# Shaping a minibinder against ribonuclease Z

The target is ribonuclease Z from Lachnospiraceae, or possibly one domain of it.

Target sequence: MKIIVCIDDKNGMMFNHRRQSKDREVRRDMLSYIGHHRLWMNEYSRKQFEAVPKDAQIEVNENFPAFAGDDDYCFIENSIYLLNKNLITEIVIYHWNRIYPSDTKFELDLSEWNLVSQNQFRGFSHEKITREVWKK

The starting binder, a helical protein of 89 residues: GLNMTIEELAEYLVALQGEEVRFAVKRGLNDKQEIKELFLELLGTDEFSEVTKSKGLKTDQEIVEYFYNLYQIAKKIVLEQMAEEEKNQ

The site is mostly loops, including target F15, R18 to D23, R98 to P101 and R122 to E127, with helices supplying residues such as R24, R27 and K47. All structures and binding effects here are computed, and none has been measured. Each round makes one or more swaps in the current lead, the best binder so far.

## Round 1: F23V

Binder F23, in helix 1, rests against target R122, S125, H126 and E127. How does F23V alter the interaction?

Result: The predicted interaction is diminished, and the starting design remains the current lead. Valine loses target R122, which binder R27 now meets, bringing like charges together. The short side chain probably cannot span this loop as the ring does.

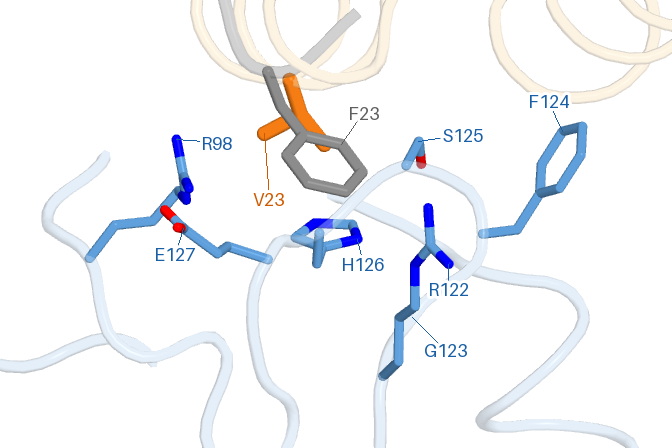
F23V beside target R122 to E127, with the old side chain gray, the new one orange and target residues blue. Only one of the repeated predictions is pictured each time, with dashes for its possible hydrogen bonds; some don't hold up in repeat predictions, and the text doesn't count them.

## Round 2: E20Y, L38F and G44D

Binder E20, in helix 1, forms a salt bridge with target R98 and hydrogen bonds with S21 and Y100. Binder L38, in helix 2, grazes target F124 and S125, while binder loop residue G44 grazes target K22. Do E20Y, L38F and G44D give the target a stronger partner?

Result: No, a far weaker one is predicted, with no reliable bound arrangement, and the swaps are dropped. Losing the salt bridge may matter, but the effects cannot be separated.

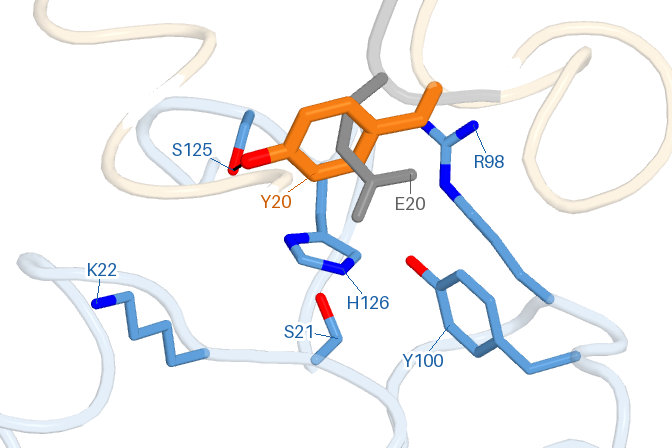
E20Y among target S21, R98 and Y100.

## Round 3: E20D, F23E and E34D

Binder E20 pairs with target R98, and binder F23 covers the target's R122 loop. Binder E34, in helix 2, has no lasting contact. Are E20D, F23E and E34D together positive, negative or null for affinity?

Result: Strongly negative, by prediction, and none is kept. The binder cannot be placed with confidence. Replacing a packed ring with a charge could be costly, though this round does not isolate it.

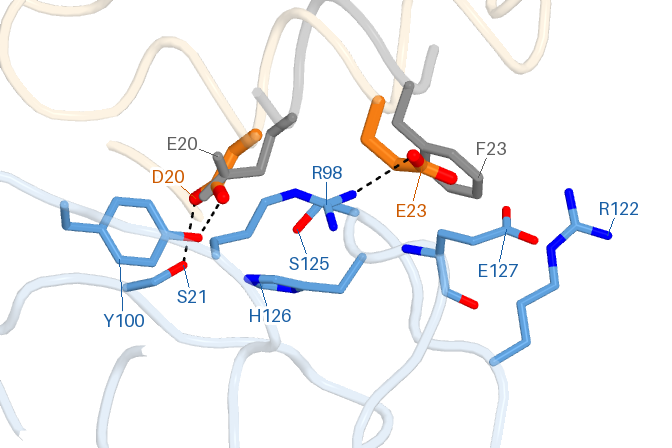
F23E and E20D near target R98, Y100, R122 and H126.

## Round 4: T45D

Binder T45, in helix 3, hydrogen-bonds to target E50. What does T45D do to the interaction?

Result: It leaves the modelled interaction about unaltered, so the current lead stands. Aspartate trades the hydrogen bond for a like charge near target E50. Binder R27 and E41 gain hydrogen bonds to the target backbone, which may compensate, although E41 loses its salt bridge to target R24.

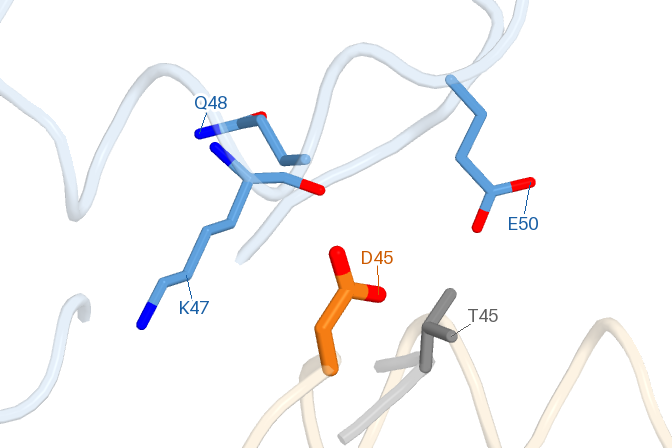
T45D beside target K47, Q48 and E50.

## Round 5: F23Q and L38M

Binder F23 lies along the target's R122 loop, which binder L38 only brushes at F124 and S125. Would F23Q and L38M make a stronger partner than the current lead?

Result: No, a much weaker one is expected, and both are discarded. No dependable complex emerges. Polar glutamine may be a poor substitute for a broad ring, but the methionine could contribute too.

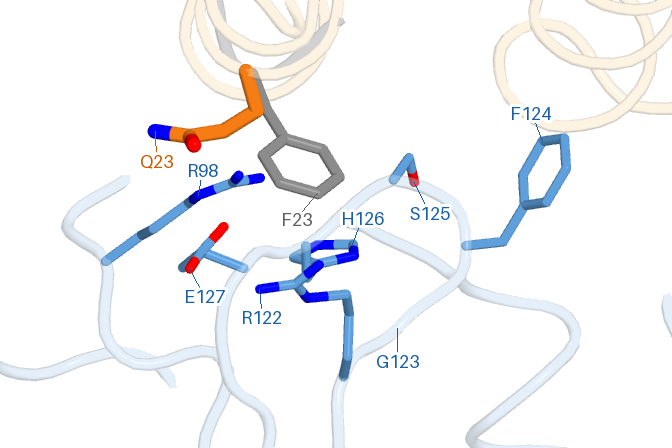
F23Q laid onto the earlier design's pose, near target R122 to E127.

## Round 6: E41Y

Binder E41, in helix 2, forms salt bridges with target K22, R24 and R27 and sits against D23 and F124. How would you rate E41Y for affinity: positive, negative or null?

Result: Sharply negative in the prediction, so glutamate stays. This swap alone leaves the binder without a credible placement. The target's basic cluster probably needs a negative charge and may have little room for a bulky ring.

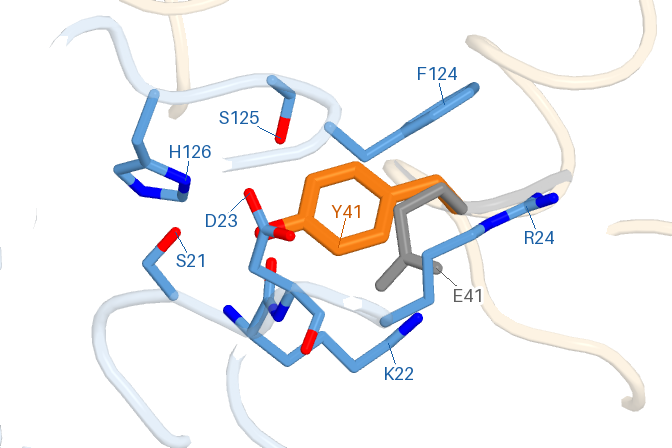
E41Y laid onto the earlier design's pose, near target K22, D23, R24 and F124.

## Round 7: E37D and T45D

Binder E37, in helix 2, pairs with target R24, and binder T45 hydrogen-bonds to target E50. How do E37D and T45D change the interaction?

Result: The computed interaction is enhanced, and this variant becomes the current lead. Binder D37 keeps the salt bridge and, along with L38, settles against target F124. Binder R27 and L40 gain hydrogen bonds, while binder D45 again sits near target E50 and binder E41 loses its bridge to target R24. Since T45D alone is neutral, E37D is the likelier cause, perhaps because a shorter acid draws helix 2 closer.

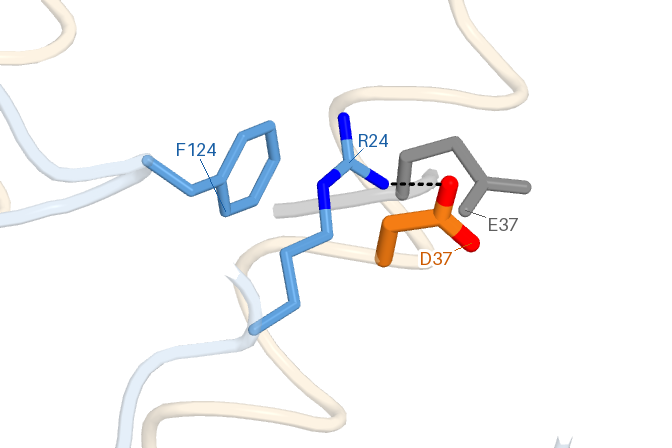
E37D beside target R24 and F124.

## Round 8: L40N

Binder L40, in helix 2, hydrogen-bonds to target K22 through its backbone. Does L40N give the target a stronger partner?

Result: Yes, a stronger partner is predicted, and the swap is carried forward. The backbone bond persists, and binder D45 now leans on target K47. A small amide may suit these charged surroundings better than leucine, but its own contacts do not explain the gain.

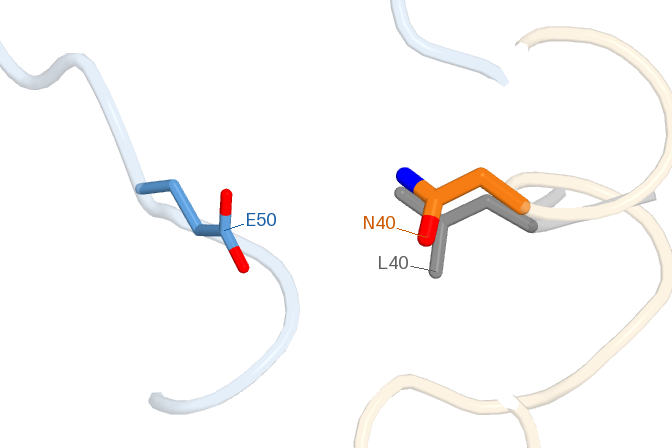
L40N shown with target E50.

## Round 9: Q17K, S49E and N69S

Binder Q17, in helix 1, skims target Q20, S21 and Y100. Binder S49 in helix 3 and N69 in helix 4 make no stable contact. Is the combination of Q17K, S49E and N69S positive, negative or null for affinity?

Result: Positive, as modelled, and all three join the current lead. Binder K17 hydrogen-bonds to the backbone of target Q20, and binder N40 adds a bond to target K22. The other swapped residues still make no stable contact, so lysine's longer reach is a plausible but unproven explanation.

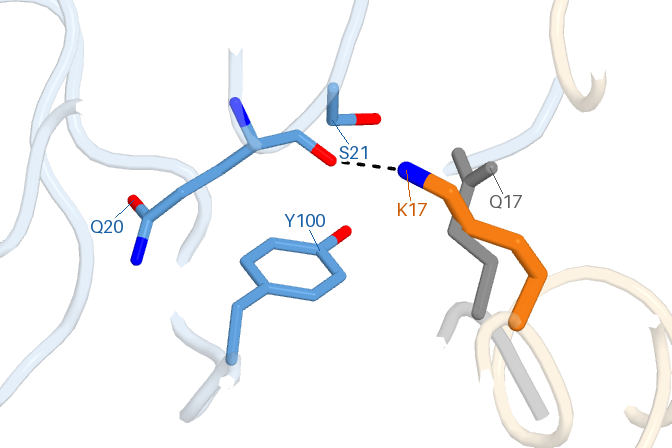
Q17K near target Q20, S21 and Y100.

## Round 10: E20D, E47D and D60E

Binder E20 engages target R98, Y100 and S125. Binder E47, in helix 3, pairs with target R18, while binder D60, in helix 4, has no regular contact. How do E20D, E47D and D60E affect the interaction?

Result: The predicted interaction is enhanced, and all three are kept. Both shortened acids retain their salt bridges. Binder L16 gains contact with target F15, and binder F23 and R27 with target F124. Shorter acids may allow a closer fit, though no swap is isolated. In hindsight, E20D alone seems unlikely to explain round 3.

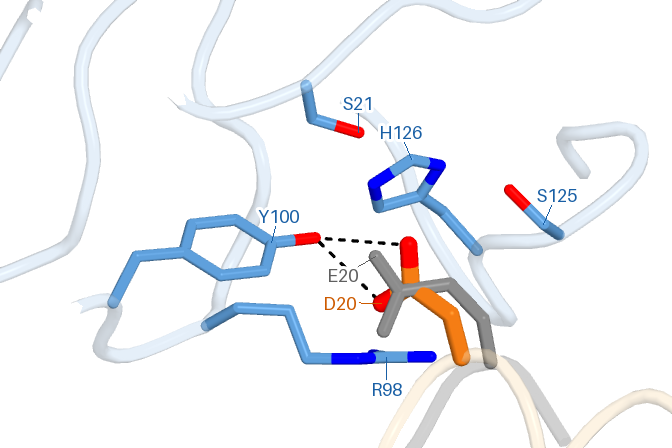
E20D among target R98, Y100 and S125.

## Round 11: E41M, D45A and D47R

Binder E41 pairs with target K22 and R27, and binder D47 with target R18. Binder D45 touches target K47 and bonds to the Q48 backbone. Do E41M, D45A and D47R offer the target a stronger partner?

Result: No, a far weaker one is computed, with no trustworthy binding mode, so the current lead stands. Removing acids and adding arginine probably spoils the charge match with this basic surface.

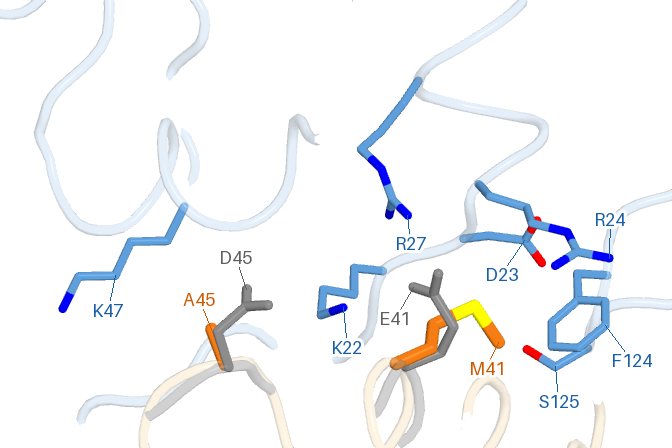
E41M and D45A laid onto the earlier design's pose, near target K22, R24, R27 and K47.

## Round 12: E19Q, F23L and E34I

Binder E19, in helix 1, touches target R98, and binder F23 spans the target's R122 loop. Binder E34 by now pairs with target R24 and touches F124. Would you call E19Q, F23L and E34I positive, negative or null for affinity?

Result: Negative, by prediction, and none is retained. Binder Q19 still touches target R98, but binder L23 loses target R122 and F124, and binder I34 keeps its packing without the salt bridge. Either loss could explain the decline.

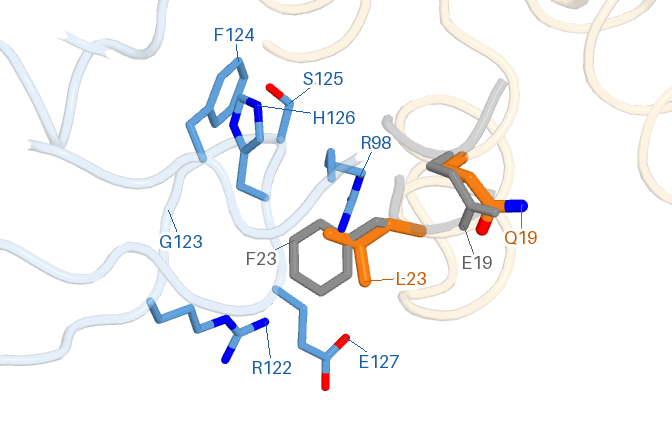
F23L and E19Q near target R98 and R122 to E127.

## Round 13: L16W, K17L and F23L

In binder helix 1, L16 nestles against target F15 and P101, K17 bonds to target Q20, and F23 covers the target's R122 loop. How do L16W, K17L and F23L alter the interaction?

Result: The modelled interaction is greatly diminished, and the swaps are dropped. Binder W16 and L17 hold no lasting contact, and L23 reaches only target H126 and E127. Binder D20 also loses target Y100 and S125, suggesting that helix 1 is partly unseated.

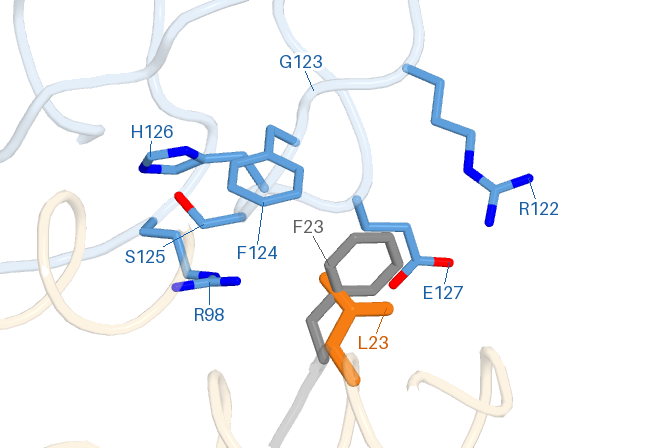
F23L beside target R122 to E127.

## Round 14: L16M

Binder L16 occupies the nonpolar patch formed by target F15 and P101. Does L16M make a stronger partner?

Result: No, a roughly equivalent one is predicted, so leucine stays. Methionine touches the same residues, although binder F23 and R27 no longer rest against target F124. The patch appears to accept either medium-sized hydrophobic side chain.

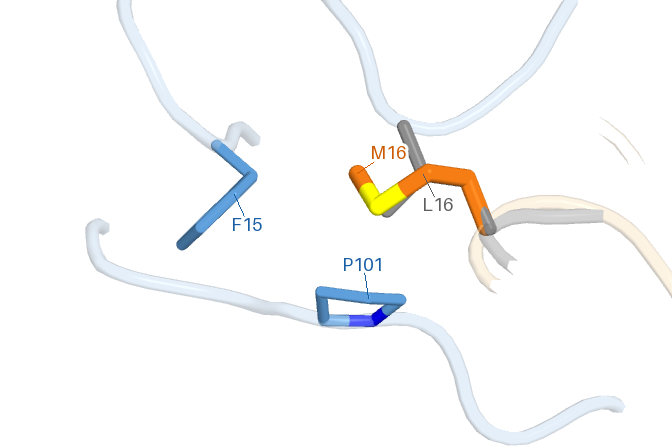
L16M beside target F15 and P101.

## Round 15: D20S, G44Y and D45K

Binder D20 bonds to target R98 and Y100, binder G44 brushes target R19 and K22, and binder D45 meets target K47 and Q48. For affinity, are D20S, G44Y and D45K positive, negative or null?

Result: Strongly negative, as computed, and the current lead is unchanged. Binder S20 hydrogen-bonds to target R98 and the S125 backbone but loses the salt bridge and Y100. Binder Y44 lies against target R18 and R19, while binder K45 scarcely reaches the target. The new packing apparently cannot make up for the lost acids.

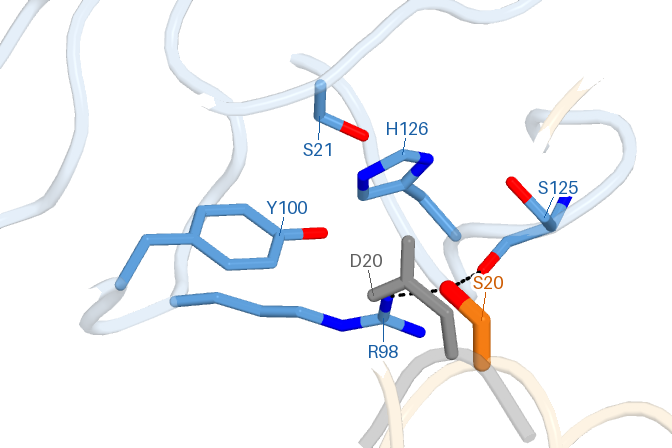
D20S among target R98, Y100 and S125.

## Round 16: N40L, D45V and D47E

Binder N40 hydrogen-bonds to target K22, binder D45 contacts target K47 and Q48, and binder D47 pairs with target R18. What do N40L, D45V and D47E do to the interaction?

Result: The predicted interaction is diminished, and none is kept. Binder L40 retains only the backbone bond, V45 makes just glancing contact, and E47 preserves the salt bridge. Round 8 suggests that restoring leucine accounts for part of the cost.

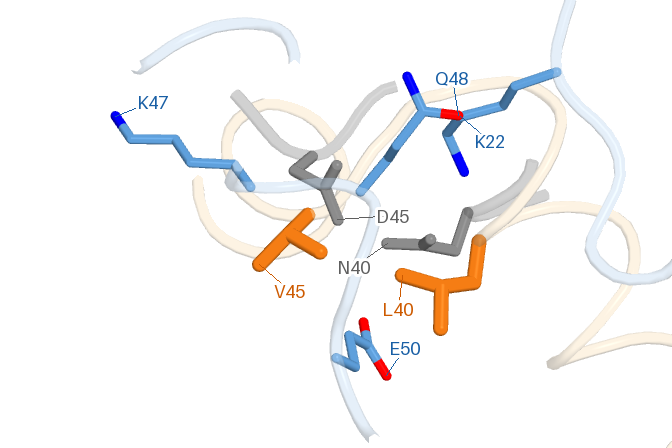
D45V and N40L near target K22, K47, Q48 and E50.

## What this target wants

The best design comes from round 10 and is predicted to bind far better than the start, with a confidently modelled interface. It carries Q17K, E20D, E37D, L40N, T45D, E47D, S49E, D60E and N69S.

Final sequence: GLNMTIEELAEYLVALKGEDVRFAVKRGLNDKQEIKDLFNELLGDDDFEEVTKSKGLKTEQEIVEYFYSLYQIAKKIVLEQMAEEEKNQ

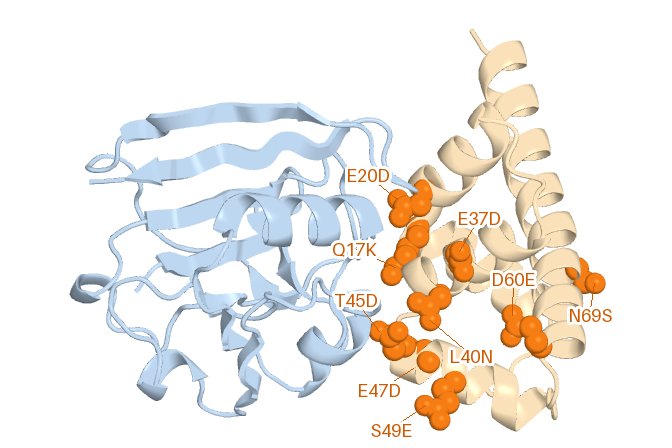
The final complex, with the target pale blue, the binder pale orange and side chains that differ from the start as orange spheres.

The predictions favor acids facing the target's basic residues: binder D20 at target R98, binder E34 and D37 at target R24, binder E41 at target K22 and R27, binder D46 at target K47, and binder D47 at target R18. Aspartate appears to suit binder positions 20, 37 and 47, though each arrives alongside other swaps.

They also favor phenylalanine at binder position 23 across the target's R122 loop, leucine or methionine at 16, asparagine at 40 and probably lysine at 17. They argue against smaller or polar side chains at 23, tyrosine at 41 and, more tentatively, tryptophan at 16. Every variant that removes the negative charge at binder position 20 or 41 is predicted to bind far worse.